# Fitting a nanobody to a HicB-like antitoxin

A glutamate on a target helix draws a cluster of polar groups from this nanobody's CDR2 loop. Beside it lies a more hydrophobic surface, covered by CDR3, while CDR1 reaches the helix's acidic end. The target is a bacterial protein containing a HicB-like antitoxin domain.

Target sequence: MREVIIYHGEDSYWIAECPSLPGCISQGKTKEEAIQNAKEAISCYIHALEEDHLSVPSERFDAMVVAV

Starting nanobody: EVQLLESGGGLVQPGGSLRLSCAASGRTSSIKNMAWFRQAPGKERELVSEITYGGRENYADSVKGRFTISRDNSKNTLYLQMNSLKPEDTAVYYCNAIVFRGYQQVDYWGQGTLVTVSS

Co-folded model of the target and the binder:
Amino acid sequence: MREVIIYHGEDSYWIAECPSLPGCISQGKTKEEAIQNAKEAISCYIHALEEDHLSVPSERFDAMVVAV
Amino acid sequence: EVQLLESGGGLVQPGGSLRLSCAASGRTSSIKNMAWFRQAPGKERELVSEITYGGRENYADSVKGRFTISRDNSKNTLYLQMNSLKPEDTAVYYCNAIVFRGYQQVDYWGQGTLVTVSS
């Protein structure tokens, strides 16, 4: 349901960011672990917003990778 | 708001065991991670163990096989079972919780509990 961007970190770990949820960043020793941690973090993030009575940002499927 | 209260520290002989507790209260349903950190005199605070929102555990190499992190969801309490204790484990142990609040991530810390491993 949400886009997650996966990339390699400094010490052979993987980072997973959810662009539609500001600050929802996870990591793991493998890509699979990072993805699983991102799923849990996304669920927790959304639950926290609902508990705070805040709007949940919509996913627009518009993340892009560009060279600069 | 999350409040964290550690207990269970004390003096123990090498090879002994100790169980630390961290009672979490307040807005605990949105805790992303809970963890134990420790800081020995003259050293930087270091991660000992952590447990994720989904219950997956991670351990520092220096404690693997000796320490076990666990969580009792009915009591909102984090535990650290410490076995085969060594003098190198002497430190103040801190409970940590990472919480999503609004569109931000916030850290909460307990005040710490002293563990001394000495003959």

All structures and effects on binding here are computed, not measured, and may be mistaken. Numbering is sequential along each chain, without an antibody scheme. Each round mutates the current lead, the best nanobody so far.

## The CDR loops along the helix

Round 1: What follows from p.Ile31Met + p.Arg56His + p.Tyr103His? Ile31 grazes target Cys44, Arg56 forms a salt bridge with target Glu40, and Tyr103 rests against target Tyr45, Leu49, Leu54 and Pro57.

Prediction: Predicted affinity is far lower, with no reliable binding pose. Histidine is mostly uncharged and smaller than either residue it replaces, so it may fill neither role.

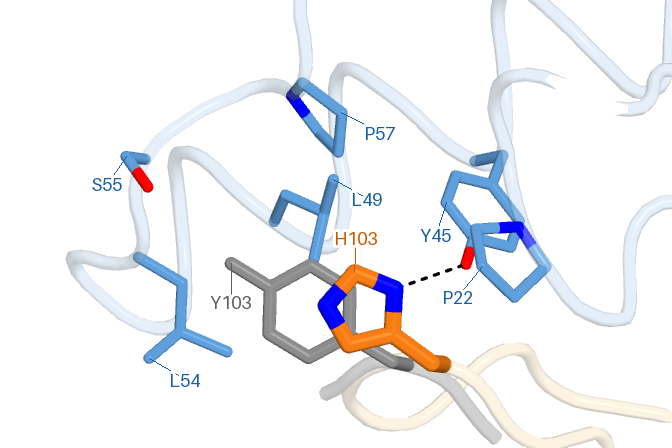
Mutation p.Tyr103His (old side chain gray, new orange) beside target Tyr45, Leu49 and Pro57 (blue). In every panel, a dashed line is a polar contact in that particular model; the description keeps to bonds found in a majority of the models.

Round 2: How does p.Thr52Ser + p.Gly54Val + p.Gln105Arg fare? Thr52 and the Gly54 backbone hydrogen-bond to target Glu40, and Gln105 brushes target Gly23.

Prediction: It comes out far behind in the prediction and cannot be placed confidently. Branched valine might strain the backbone facing Glu40, though its effect is not isolated.

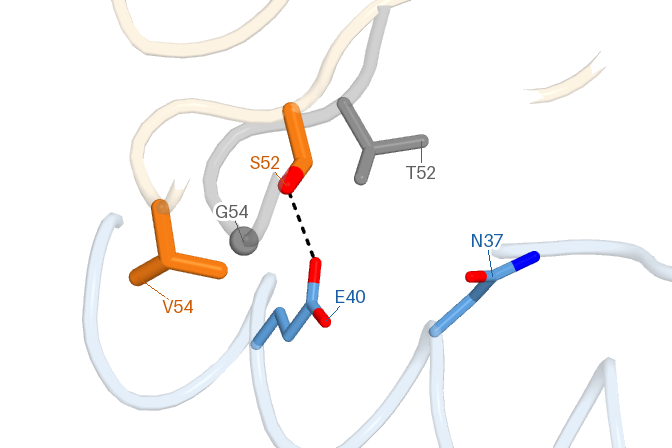
Mutations p.Thr52Ser + p.Gly54Val near target Asn37 and Glu40.

Round 3: What about p.Ser30Ala + p.Ile31Thr + p.Asn33Lys in CDR1? Ser30 lies against target Ala48, Ile31 skims target Cys44, and Asn33 has no steady partner.

Prediction: Predicted affinity is higher, and this becomes the current lead. The mutated positions contact the target as before, while binder Tyr103 gains a backbone hydrogen bond to target Tyr45. Alanine may suit nonpolar Ala48, but the contacts offer no clear explanation.

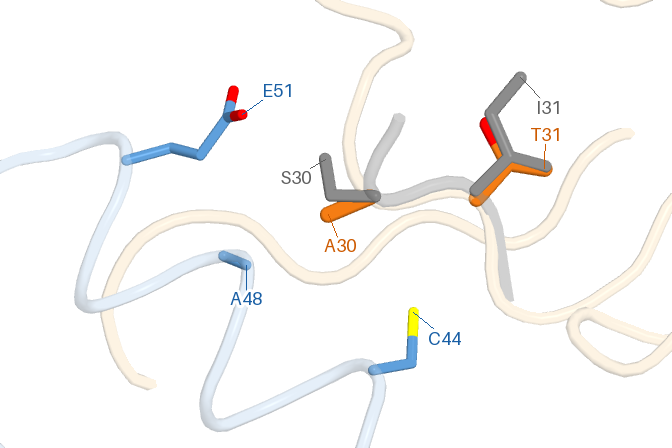
Mutations p.Ser30Ala + p.Ile31Thr near target Cys44, Ala48 and Glu51.

## The CDR3 rings and their surroundings

Round 4: What does p.Ser29Arg + p.Phe100Ile + p.Tyr103Arg do? Ser29 hydrogen-bonds to target Glu51, Phe100 nestles among target Cys24, Ala41, Cys44 and Tyr45, and Tyr103 hydrogen-bonds to target Ser55.

Prediction: The variant falls far behind in the prediction, without a dependable pose. Losing both rings probably removes much of the hydrophobic packing.

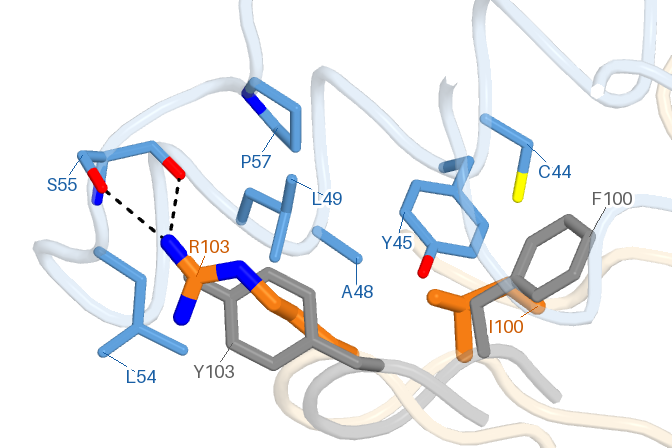
Mutations p.Phe100Ile + p.Tyr103Arg near target Cys44, Tyr45 and Leu54.

Round 5: Where does p.Thr52Arg + p.Arg56Leu + p.Tyr103Ile land? Thr52 and Arg56 engage target Glu40, while Tyr103 covers target Leu49, Leu54 and Pro57.

Prediction: Predicted affinity is much lower, and no clear pose emerges. Leucine cannot form a salt bridge and isoleucine lacks tyrosine's ring and hydroxyl, so either could contribute.

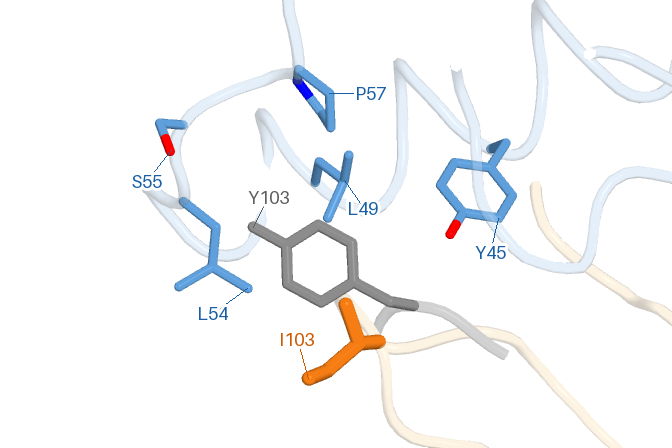
Mutation p.Tyr103Ile near target Leu49, Leu54 and Ser55.

Round 6: What comes of p.Ala30Pro + p.Arg56Lys + p.Gly102Thr? Ala30 touches target Ala48, Arg56 bonds to target Asn37 and Glu40, and Gly102 skims target Tyr45, Leu49, Asp52 and Leu54.

Prediction: This set comes out far behind in the prediction, its placement uncertain. Lysine keeps the charge but may miss arginine's hydrogen bonds; the responsible mutation is unknown.

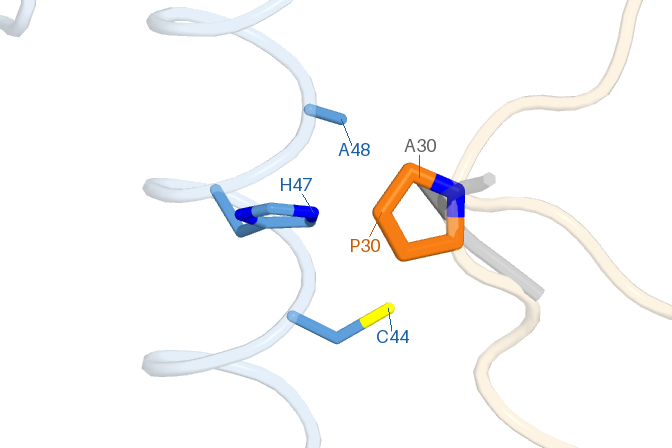
Mutation p.Ala30Pro, overlaid on the earlier pose, near target Cys44, His47 and Ala48.

Round 7: How does p.Ser29Tyr + p.Phe100Ala + p.Gly102Trp + p.Tyr103Ser compare? Ser29 bonds to target Glu51, Phe100 and Tyr103 meet target Tyr45, and Gly102 grazes it.

Prediction: Predicted affinity is far lower, with no convincing pose. Alanine and serine probably leave gaps that new rings elsewhere cannot fill.

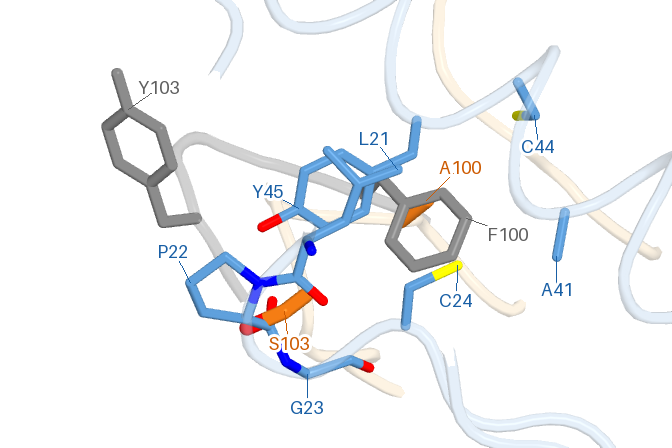
Mutations p.Phe100Ala + p.Tyr103Ser, overlaid on the earlier pose, near target Cys24, Cys44 and Tyr45.

Round 8: What happens with p.Gly54Gln + p.Arg56Ser + p.Phe100Met + p.Tyr103His? Gly54 and Arg56 hold target Glu40, Phe100 covers target Cys44, and Tyr103 lies on target Leu49.

Prediction: In the prediction it ends far behind, lacking a settled pose. Polar bonding in CDR2 and packing in CDR3 may both suffer.

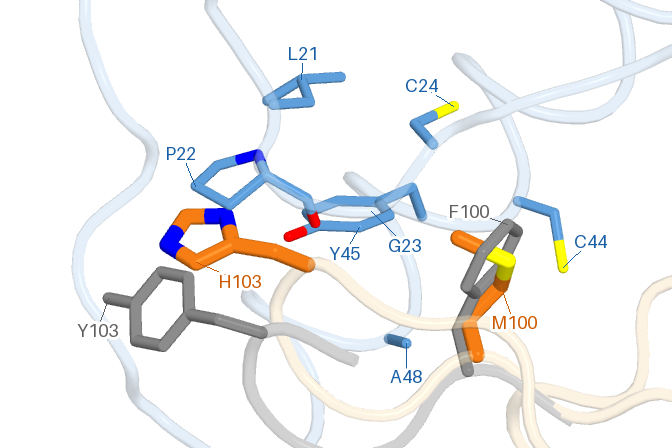
Mutations p.Phe100Met + p.Tyr103His, overlaid on the earlier pose, near target Cys24, Cys44 and Tyr45.

## The helix face around target Glu40 and Cys44

Round 9: What is the effect of p.Arg27Asn + p.Tyr53Val + p.Gly102Arg? Arg27 forms a salt bridge with target Asp52, Tyr53 presses on target Ser43 and Cys44, and Gly102 brushes target Leu54.

Prediction: Predicted affinity is much lower. Asn27 only grazes Asp52, Val53 hardly reaches target Glu40, and binder Lys64 sits near the like-charged target Lys29. Arg102 does rest against Leu54, apparently too little to offset the lost salt bridge and ring.

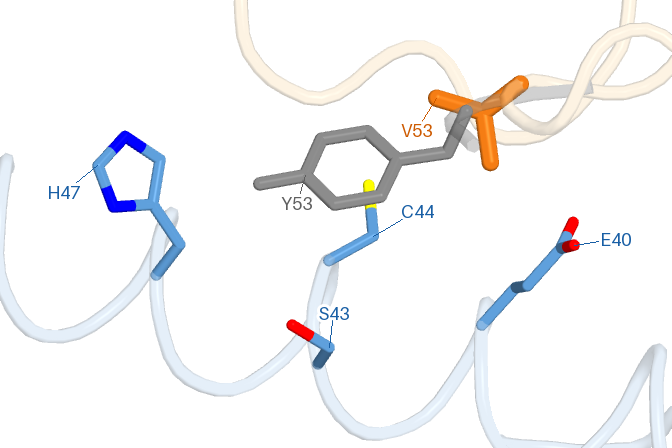
Mutation p.Tyr53Val near target Glu40, Ser43 and Cys44.

Round 10: How does p.Lys32Leu + p.Gly54Asn + p.Gly102Asp fare? Lys32 hydrogen-bonds to the backbone of target Ile25, the Gly54 backbone bonds to target Glu40, and Gly102 skims target Leu54.

Prediction: It comes out ahead in the prediction, and all three mutations carry forward. Leu32 settles against target Ala41 and Cys44. Asn54 keeps the backbone bond and adds packing and a side-chain hydrogen bond to Glu40, which binder Tyr53 now also engages. Asp102 merely grazes Leu54. Fuller coverage of the helix is a plausible reason.

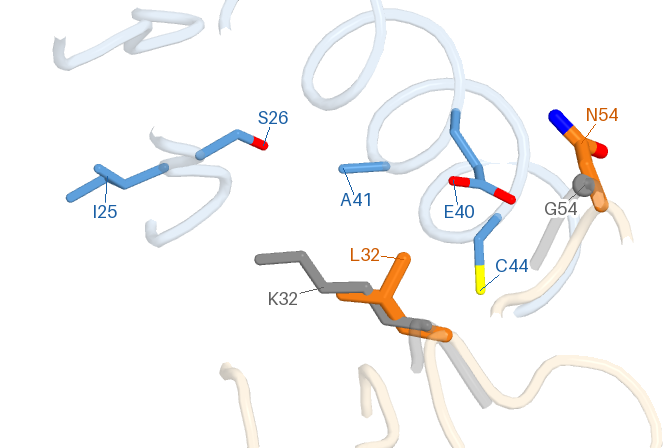
Mutations p.Lys32Leu + p.Gly54Asn near target Ile25, Glu40, Ala41 and Cys44.

Round 11: What about p.Leu32Phe + p.Tyr53Phe + p.Asn54Gly? Leu32 touches target Ala41 and Cys44, Tyr53 lies along the helix and hydrogen-bonds to target His47, and Asn54 holds target Glu40.

Prediction: Predicted affinity is lower. Phe32 contacts Glu40 and Ala41, Phe53 only brushes Glu40, and Gly54 retains just the backbone bond. Binder Ala30 also loses contact with His47. The tyrosine hydroxyl may help seat its ring, though it is not tested alone.

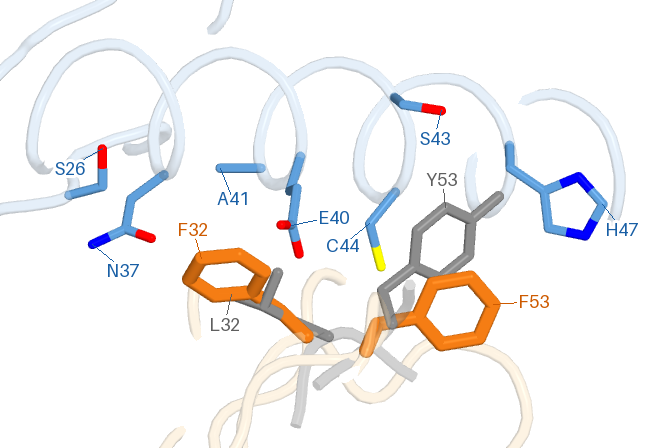
Mutations p.Leu32Phe + p.Tyr53Phe near target Glu40, Ala41 and His47.

Round 12: What does p.Arg27Tyr + p.Thr31Met + p.Phe100Lys do? Arg27 pairs with target Asp52, Thr31 grazes target Cys44, and Phe100 sits among target Cys24, Ala41, Cys44 and Tyr45.

Prediction: The design comes out far behind in the prediction, with no trustworthy pose. Burying lysine among nonpolar groups is probably costly, as is losing the salt bridge.

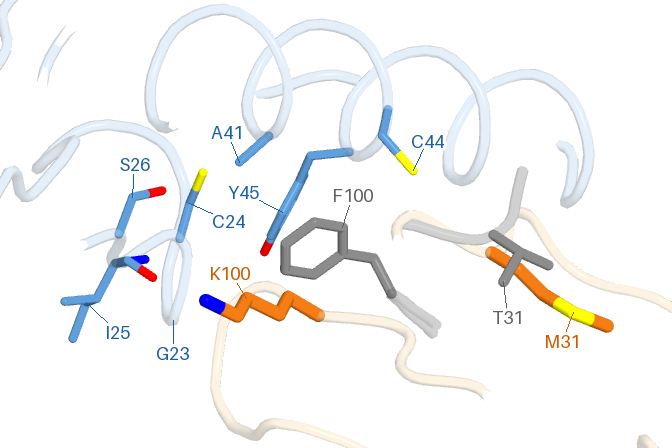
Mutations p.Thr31Met + p.Phe100Lys, overlaid on the earlier pose, near target Cys24, Ala41 and Cys44.

Round 13: Where does p.Leu32Asn + p.Tyr53Leu + p.Phe100Trp + p.Asp102His land? Leu32, Tyr53 and Phe100 surround target Cys44, while Asp102 lightly touches target Leu54.

Prediction: Predicted affinity is far lower, and the pose is unresolved. Asparagine may be too polar here and tryptophan too bulky.

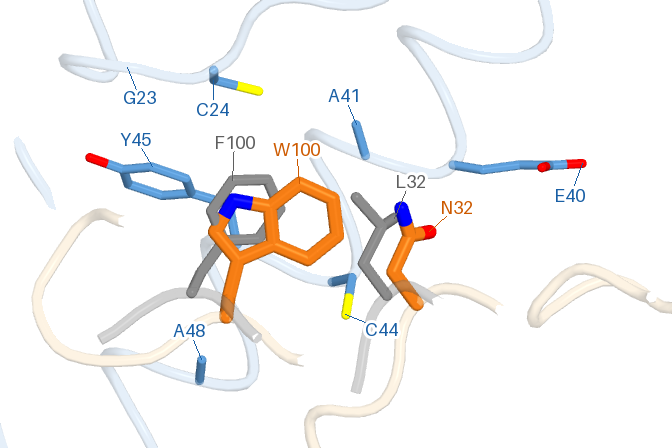
Mutations p.Leu32Asn + p.Phe100Trp near target Ala41, Cys44 and Tyr45.

Round 14: What follows from p.Thr52Arg + p.Asn54Gly + p.Gly55Val? Thr52 and Asn54 hydrogen-bond to target Glu40, which Gly55 only skims.

Prediction: It finishes far behind in the prediction. Arg52 gains a salt bridge to Glu40 and a hydrogen bond to target Asn37, but Gly54 scarcely reaches Glu40 and Val55 has no steady contact. Binder Tyr53 loses its backbone bond and packing with Glu40. A new charge pair seemingly cannot compensate for a disturbed loop.

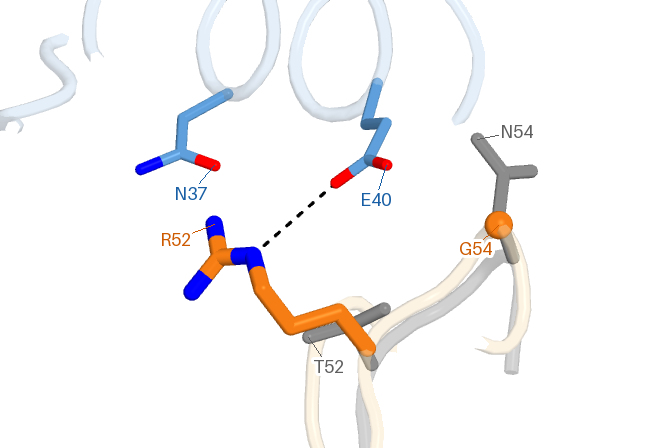
Mutations p.Thr52Arg + p.Asn54Gly near target Asn37 and Glu40.

## CDR1 and CDR3 toward the helix end

Round 15: How does p.Ser29Ala + p.Phe100Tyr + p.Tyr103Thr compare? Ser29 bonds to target Glu51, Phe100 meets target Cys24 and Ala41, and Tyr103 bonds to target Ser55.

Prediction: Predicted affinity is much lower, without a reliable pose. The added hydroxyl at 100 may lack a partner, and threonine is probably too short to replace Tyr103.

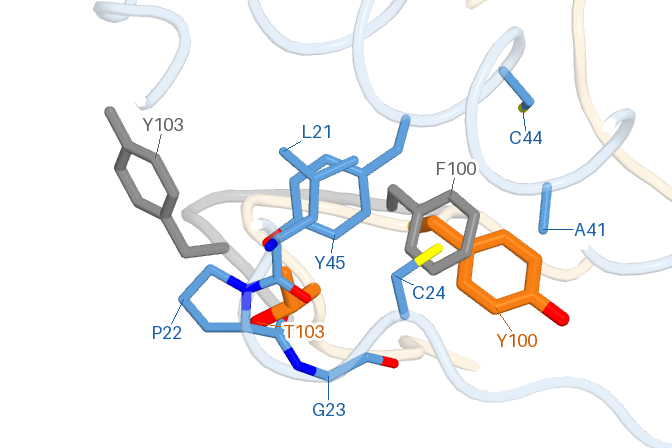
Mutations p.Phe100Tyr + p.Tyr103Thr, overlaid on the earlier pose, near target Cys24, Ala41 and Tyr45.

Round 16: What happens with p.Ser29Asn + p.Leu32Ile + p.Phe100Leu + p.Tyr103Phe? Ser29 bonds to target Glu51, Leu32 and Phe100 share target Ala41 and Cys44, and Tyr103 bonds to target Ser55.

Prediction: Despite the similar chemistry, it comes out far behind in the prediction and finds no clear pose. Exact shape and the Tyr103 hydroxyl may matter more than hydrophobicity alone.

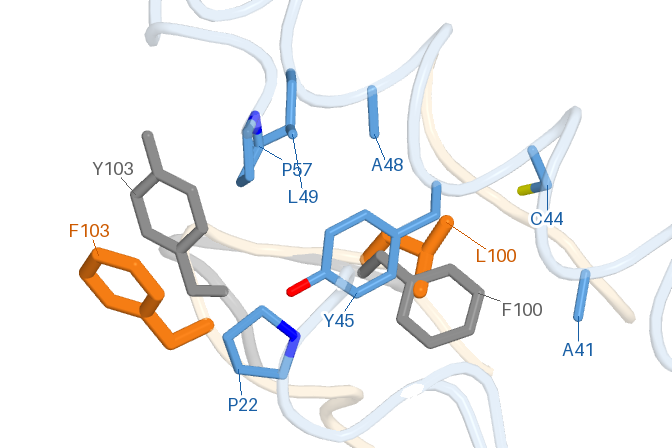
Mutations p.Phe100Leu + p.Tyr103Phe, overlaid on the earlier pose, near target Cys44, Tyr45 and Leu49.

Round 17: What comes of p.Thr28Ile + p.Ala30Pro + p.Glu57Thr + p.Asp107Ser? Ala30 touches target His47 and Ala48; the others have no steady target contact.

Prediction: Predicted affinity is higher, making this the current lead. Pro30 spreads across target Cys44, His47, Ala48 and Glu51, while the other positions still lack steady contacts. Proline may add packing and stiffen CDR1, and removing negative charges may suit this acidic site. The same proline appears in round 6, so its companion mutations or background probably explain that result.

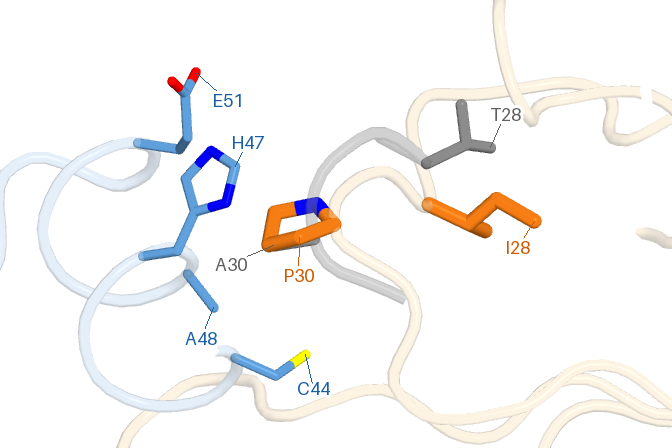
Mutations p.Thr28Ile + p.Ala30Pro with target Cys44, His47, Ala48 and Glu51.

Round 18: What is the effect of p.Arg27Pro + p.Thr31Ala + p.Thr52Ala + p.Phe100Leu? Arg27 pairs with target Asp52, Thr52 bonds to target Glu40, and Phe100 covers target Cys44, which Thr31 grazes.

Prediction: Predicted affinity is far lower, with no dependable placement. Giving up a salt bridge, a hydroxyl and a ring together probably weakens every loop's hold.

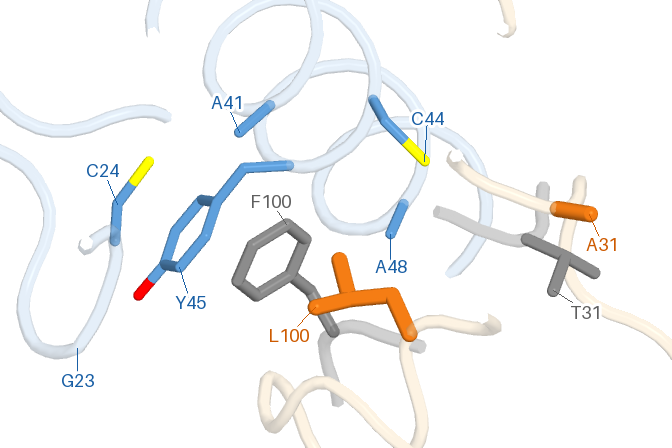
Mutations p.Thr31Ala + p.Phe100Leu near target Cys24, Cys44 and Tyr45.

## The whole interface

The best design combines the mutations of rounds 3, 10 and 17, and its predicted affinity is far higher than the starting nanobody's.

Final sequence: EVQLLESGGGLVQPGGSLRLSCAASGRISPTLKMAWFRQAPGKERELVSEITYNGRTNYADSVKGRFTISRDNSKNTLYLQMNSLKPEDTAVYYCNAIVFRDYQQVSYWGQGTLVTVSS

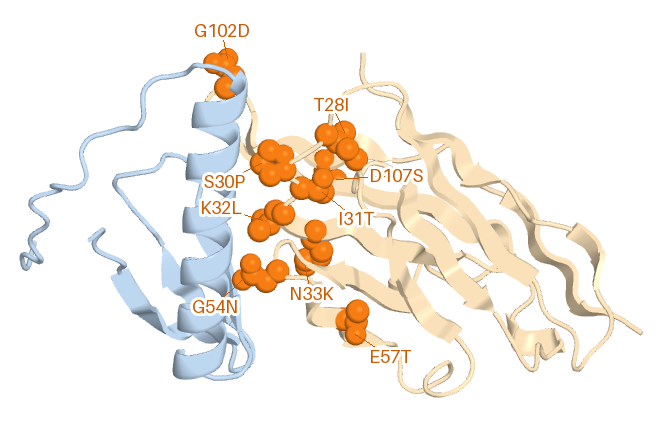
The final complex, with the target pale blue, the binder pale orange and side chains that differ from the start as orange spheres.

What does this target want from a binder? The predictions favor aromatic packing from CDR3: Phe100 against target Cys24, Ala41, Cys44 and Tyr45, and Tyr103 against target Leu49, Leu54 and Pro57, with hydrogen bonds to target Ser55. Along the helix they favor nonpolar Pro30 and Leu32, plus Tyr53 with its hydroxyl reaching target His47.

At target Glu40, the predictions favor hydrogen-bond donors, Thr52 and Asn54, alongside positively charged Arg56. Binder Arg27 likewise balances target Asp52.

They argue against replacing either CDR3 ring, even conservatively, removing those arginines, or putting valine into the CDR2 turn. Because every round changes several residues, these preferences are inferred from combinations.